# Shaping a nanobody interface against magnesium chelatase subunit ChlI

The target was ChlI, a magnesium chelatase subunit from Bacillaceae, and the sequence used may be just one domain of it. The site combined hydrophobic helix and strand surfaces with loops offering aromatic side chains, a few charges and exposed backbone.

Target sequence: MSAKVTCIGLKGLDGYRVQVEAEVTEGVESMVVVGLPDASVKESKERVSAAVRNLGFSLVDQKVVNLSPGEQKKNGPLFDPAIALGVLKSGGFLKGEIPENTAYIGAVSLDGSVIPVEGMTAAVLAAGRLGIERLFLPFDPDVPDISVRGLELVYISHI

Starting nanobody (VHH): ELQLVESGGGLVQAGGSLTVSCAASGFTISDYVMGWSRQAPGKERELVAGINLKDRTFYADTVKGRFTISRDNAKNTLYLQMNSLKPEDTAMYYCARYDIEGLIIGPQVYWGQGTQVTVSG

Structure prediction before any mutation:
Amino acid sequence: MSAKVTCIGLKGLDGYRVQVEAEVTEGVESMVVVGLPDASVKESKERVSAAVRNLGFSLVDQKVVNLSPGEQKKNGPLFDPAIALGVLKSGGFLKGEIPENTAYIGAVSLDGSVIPVEGMTAAVLAAGRLGIERLFLPFDPDVPDISVRGLELVYISHI
Amino acid sequence: ELQLVESGGGLVQAGGSLTVSCAASGFTISDYVMGWSRQAPGKERELVAGINLKDRTFYADTVKGRFTISRDNAKNTLYLQMNSLKPEDTAMYYCARYDIEGLIIGPQVYWGQGTQVTVSG
């Protein structure tokens, strides 16, 4: 069964909702990302795969990750933790449901650390506009302390 | 209250077999990722085998093909069948429950007390 995780993409300073849909099935270990990913987004599969292996939970399975809407070109490296969460949930490693009103942004390093990227402030403001209630993101000391009504920021440091 | 109690360890000859068990209480083992780790003297604890929520299993390269993890949900018990044992398998073996709930704080791990496996030979 597939898992769905909300992320935020950026087009300049404008943020848009992205649904990361992951499905893990038996097969030769691989990951394919579809939904008009750019080169930076395609590199997410390498980072996420390495990070998942580093947790000791070897996923020697086929993984298909769809980024919707399919017609929207996805740019930048904001999708890593959402991809990782979707793969882990679909792979049978996460207990519980992923809430509909949450979103996940950031990059994932090879050791599983979640790190900030360009555009964190724009993504936080977009989360508010998009009606996201809880945003999971890495702490970035270079981002001003911002408060968005109706939005809870939850800082994450590792997958 | 959550409790993990390992048993079945002991002394065994190289080439032999041994099964260790982990009786769980306070939770249902099929609801969690469960695993076995081991720690030899002077070494760091290493993951040996795991079983996930879909009953998919995974193993460290050093034991793959020789060890088999399984669980009996009716007995709420996790097992590790160890075959073709080698002296380097000598270690304290620990049962673990992994709590992986979102990406807020990396996995939380609950450990049992351990059971000693000693392979002579």

All structures and binding outcomes here were computational estimates, and none was measured. Numbering runs sequentially along each chain rather than following an antibody scheme.

At the start, the binder's CDR2 made hydrogen bonds to the backbone of target S90, G91 and G92, while CDR1 met target F93 and K95. CDR3 covered a hydrophobic patch that included target F57, L85, L94 and F136. Each step applied replacements to the best design so far, called the template.

## 1. G106P

G106P in CDR3 was computed to be favorable and became the template. The glycine had only grazed target H158 and I159, whereas proline rested against H158. Binder framework residue L47 also picked up target F57. Proline adds a nonpolar ring and restricts the backbone, and either property may have helped.

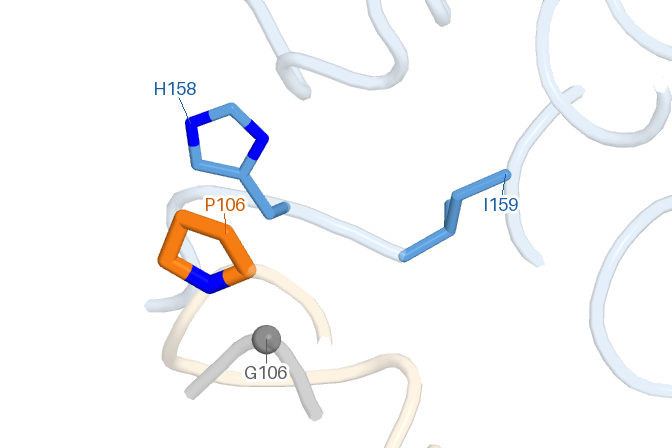
G106P beside target H158 and I159, with the old side chain in gray, the new one in orange and target residues in blue. Throughout, dashed lines are the polar contacts of just the one model drawn; the text goes by what most predictions agree on, which may be fewer bonds.

## 2. L53S/G102L/L103Y

With L53S/G102L/L103Y, predicted affinity decreased sharply, so the template stayed. Binder L53 had lain against target G92 and L94, and binder L103 against target L85, Y104, F136 and I156. The variant could not be placed reliably. Two larger CDR3 side chains may have crowded the patch while serine gave up CDR2 packing, but their effects could not be separated.

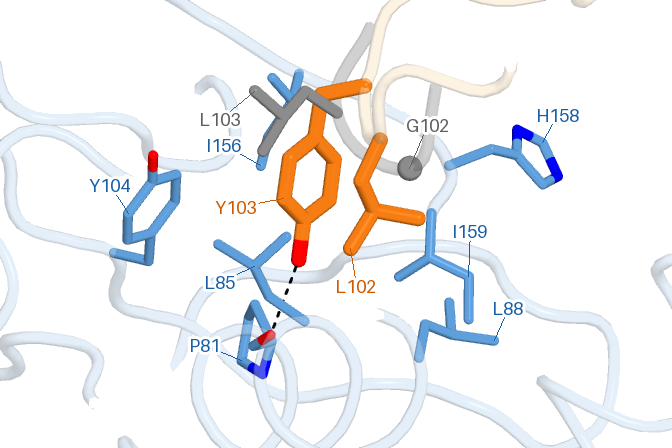
L103Y and G102L with target P81, L85, L88, Y104, I156, H158 and I159.

## 3. P107R

P107R left the ranking essentially unchanged and was not kept. The CDR3 proline had contacted target L55, while arginine only skimmed L55, F57 and I159. New contacts from binder F58 to target G56 and F57 may have offset the loss.

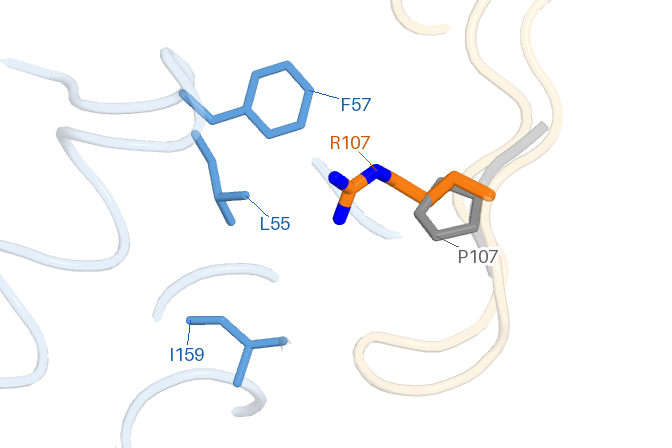
P107R near target L55, F57 and I159, with the old binder overlaid on the new pose.

## 4. Y98G/I100L/L103N

The Y98G/I100L/L103N variant was far less likely to bind, by the model, and was dropped. In the template, binder Y98 and I100 both met target F57, I100 also reached target F93 and L94, and binder L103 covered the patch around target L85. No dependable pose emerged for the variant. Removing a whole aromatic ring was one plausible cause, though this step did not isolate it.

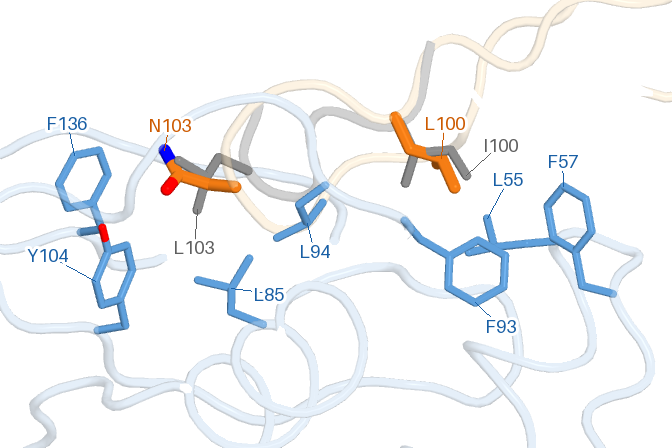
L103N and I100L overlaid on the earlier design's pose, among target residues including F57, L85, F93 and L94.

## 5. N52V/R56N/F58W

N52V/R56N/F58W in CDR2 ranked far lower and was discarded. Binder N52 had hydrogen-bonded to the backbone of target G91, binder R56 had formed salt bridges with target E26 and D61, and binder F58 had touched target L59 and F93. Valine lacks the hydrogen-bonding side chain, asparagine lacks the charge and tryptophan needs more room. Without a trustworthy pose, all three remained possible explanations.

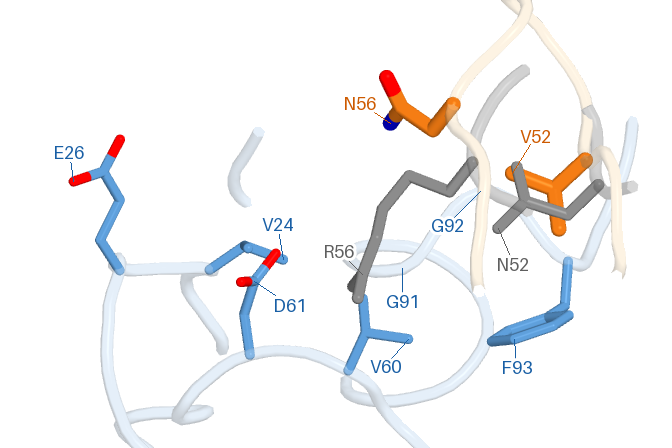
R56N and N52V with target V24, E26, V60, D61 and G91 through F93.

## 6. N52H/K54E/I104Q

N52H/K54E/I104Q was computed to be strongly unfavorable, leaving the template in place. Binder N52 and K54 had hydrogen-bonded to the backbone of target G91 and S90, respectively, while binder I104 made only glancing contact. The variant's placement was uncertain. Exposed backbone carbonyls want well-positioned donors, so a bulkier histidine and an acidic glutamate may have suited this loop poorly.

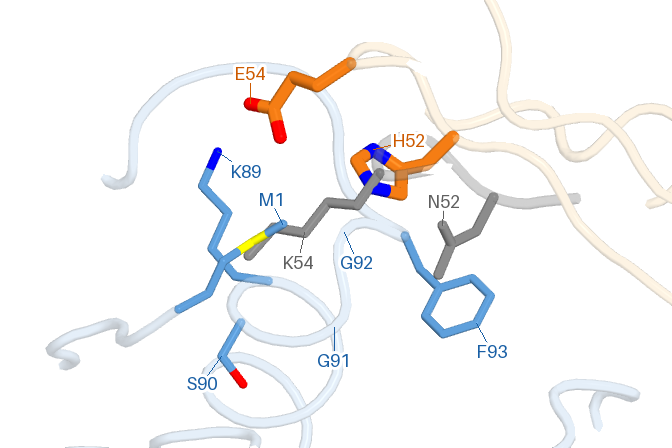
N52H and K54E with target M1 and K89 through F93.

## 7. I100L/E101D/L103N

The modelled interface improved with I100L/E101D/L103N, and all three were carried forward. Binder L100 kept target F93 and L94, let go of target F57 and gained a backbone-to-backbone hydrogen bond with target K95. Binder N103 traded hydrophobic packing for a hydrogen bond to target R134, and the backbone of binder G102 bonded to target Y104. Binder D101 stayed peripheral.

CDR3 seemed to have settled into a better hydrogen-bonded arrangement. Two of these replacements had also appeared in step 4, which pointed toward Y98G as the likely problem there.

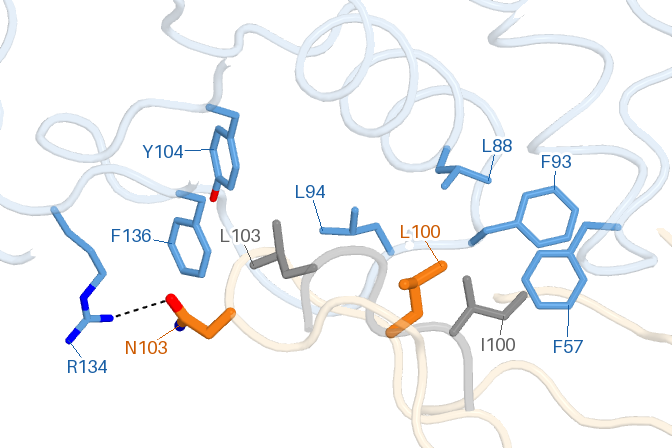
I100L and L103N with target F57, L88, F93, L94, Y104, R134 and F136.

## 8. F58I

F58I alone caused a large decrease in predicted affinity and was rejected. The CDR2 phenylalanine had contacted target F57, S58 and F93. Isoleucine kept target F57 and reached L59, but lost the other two. A flat ring probably spanned the two target aromatics in a way that a shorter, branched side chain could not.

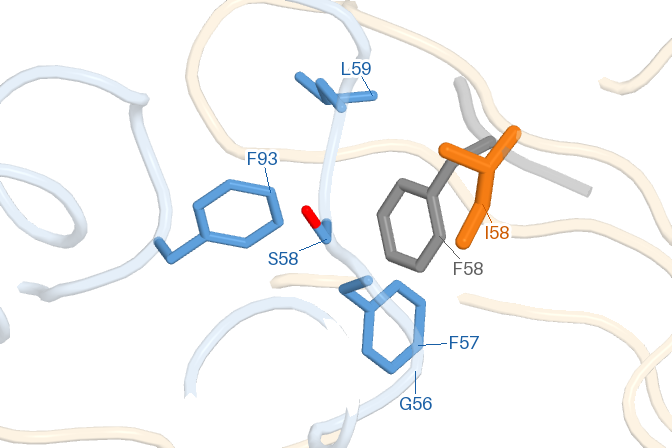
F58I with target G56, F57, S58, L59 and F93.

## 9. S30G/Y98F/D99N

S30G/Y98F/D99N ranked higher and became the template. Binder F98 sat against target F57 as tyrosine had, suggesting that the hydroxyl was dispensable. Binder N99 gained only a faint contact with target K95, and CDR1 position 30 had no lasting contact before or after. The contacts did not clearly explain the gain.

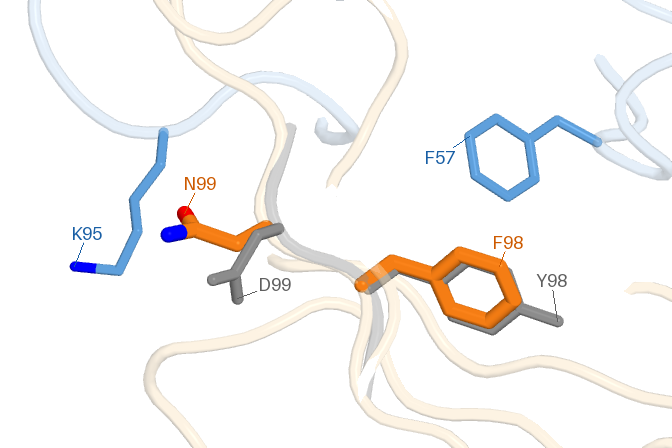
Y98F and D99N with target F57 and K95.

## 10. T57A/G102A/I105L/P107L

Predicted affinity increased with T57A/G102A/I105L/P107L, so the set was adopted. Binder A102 retained the backbone hydrogen bond to target Y104 and added packing against target L94 and I98. Binder L107 met target F57 and formed a backbone-to-backbone hydrogen bond with target I159, plausibly helped by the backbone NH that proline lacks.

Binder L105 held target L85, Y104 and I156 but lost F136 and I159, while binder A57 made no stable contact. Elsewhere, binder L100 reached target L88 and binder N103 reached target P99. The credit belonged to the group as a whole.

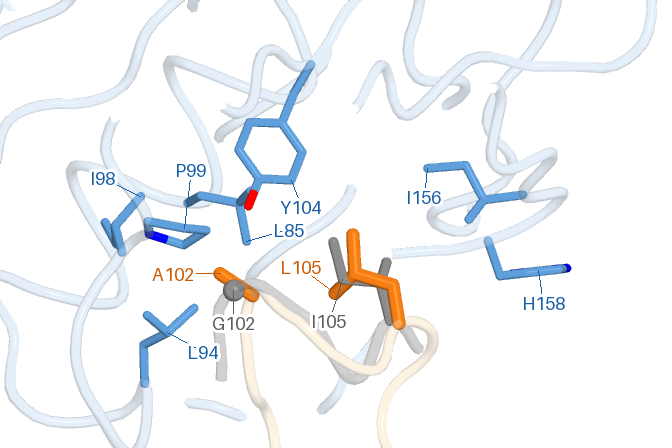
I105L and G102A with target L85, L94, I98, P99, Y104, I156 and H158.

## 11. G30S/L100I/A102G/L107P

Under G30S/L100I/A102G/L107P, which restored four starting residues, the modelled interface deteriorated badly, and the template was retained. Binder G102 lost the packing against target L94 and I98, and binder P107 lost both target F57 and the hydrogen bond to target I159. Binder I100 contacted target F57 and F93 in place of L88. Position 30 still had no lasting contact, so the CDR3 reversions were the likelier cause.

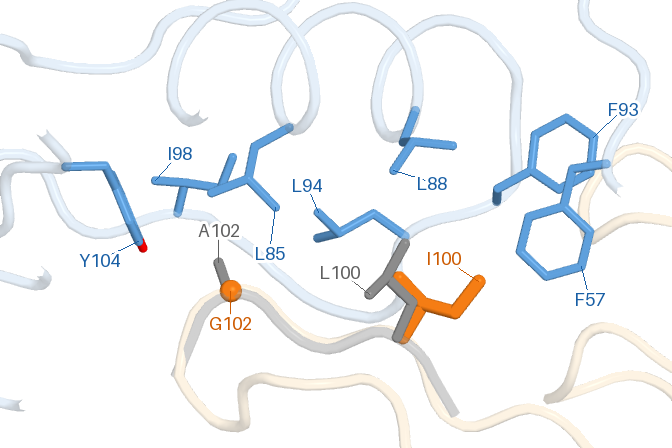
L100I and A102G with target F57, L85, L88, F93, L94, I98 and Y104.

## 12. K54N/R56K/N103F/P106V

K54N/R56K/N103F/P106V made binding less likely, by the model, and was set aside. In CDR2, N54 lost the hydrogen bond to target S90 and K56 lost the salt bridge to target D61. In CDR3, F103 met target P99 just as asparagine had, while V106 left target H158. The backbone bond from binder L107 to target I159 also disappeared. These losses apparently outweighed new packing on target F136 and L55.

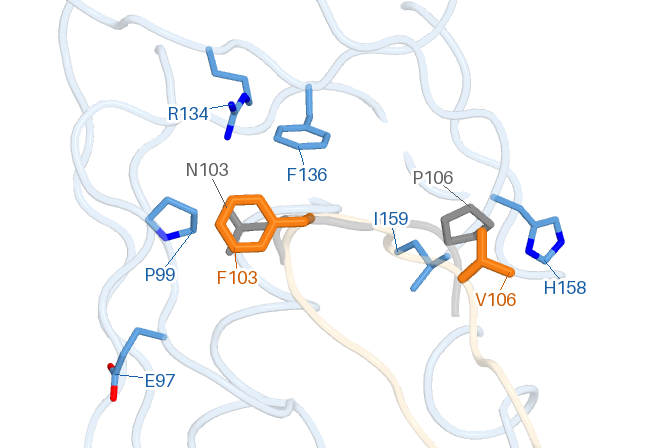
N103F and P106V with target E97, P99, R134, F136, H158 and I159.

## 13. R56H

R56H was computed to be roughly neutral, and the template kept arginine. The salt bridge to target D61 vanished, and histidine found no consistent partner. That charge pair therefore seemed to contribute little, as is common for salt bridges that compete with water.

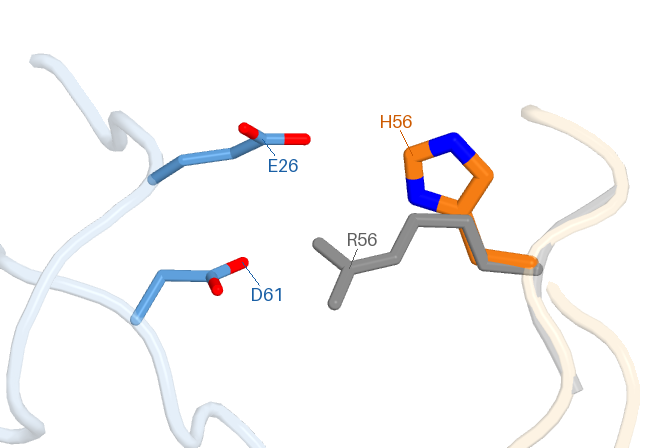
R56H with target E26 and D61.

## 14. D101N/N103G/L107Q

D101N/N103G/L107Q ranked much lower and went no further. Binder Q107 touched target L55, giving up target F57 and the backbone bond to target I159. Binder G103 lost target P99, while binder N101 remained marginal. Unchanged binder residues L100, L105 and P106 also shifted their contacts, suggesting that the whole loop had been disturbed, perhaps by the flexible glycine or the polar glutamine.

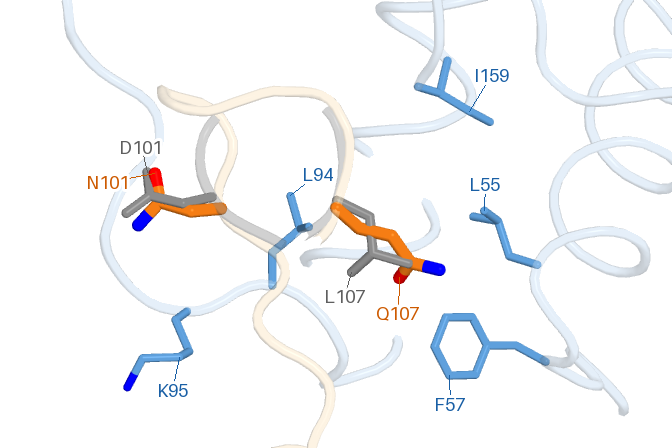
L107Q and D101N with target L55, F57, L94, K95 and I159.

## 15. L100M/A102Q/P106F

Predicted affinity fell steeply with L100M/A102Q/P106F, and the template stood. Binder M100 still contacted target L88 and L94 but lost the backbone bond to target K95. Binder Q102 exchanged packing on target L94 and I98 for a hydrogen bond to the backbone of target E97, and binder F106 only brushed target H158. The longer side chains may have kept CDR3 from seating closely.

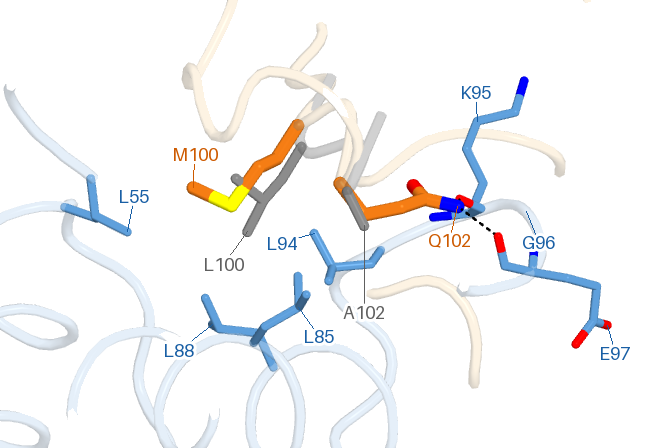
A102Q and L100M with target L55, L85, L88 and L94 through E97.

## The resulting design and what the target wants

The best design came from step 10 and ranked far higher than the start, with a confidently predicted interface. It carried S30G/T57A/Y98F/D99N/I100L/E101D/G102A/L103N/I105L/G106P/P107L, accumulated in steps 1, 7, 9 and 10.

Final nanobody: ELQLVESGGGLVQAGGSLTVSCAASGFTIGDYVMGWSRQAPGKERELVAGINLKDRAFYADTVKGRFTISRDNAKNTLYLQMNSLKPEDTAMYYCARFNLDANILPLQVYWGQGTQVTVSG

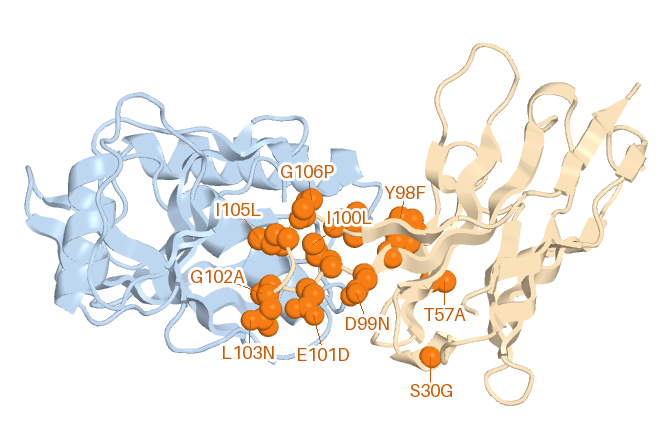
The final complex, with the target in pale blue, the binder in pale orange and side chains that differ from the start as orange spheres.

In CDR2, the predictions favored keeping N52, L53 and K54 hydrogen-bonded along the target backbone from S90 to G92. They also favored phenylalanine at binder 58, against target F57 and F93, whereas the charge at binder 56 appeared optional.

In CDR3, they favored an aromatic ring at 98 against target F57, leucine at 100 against target L88 and L94, and a small alanine at 102 beside target I98. Binder N103, L105, P106 and L107 completed the preferred loop, which made backbone hydrogen bonds to target K95, Y104 and I159. Only the preferences for binder F58 and P106 rested on single replacements, and the others were inferred from groups and contacts.

The predictions argued against removing the ring at binder 58 or 98, disrupting the CDR2 hydrogen bonds, or putting bulky side chains at binder 102 and 106. Overall, they favored closely fitting nonpolar side chains that left the binder's backbone near enough to hydrogen-bond with the target.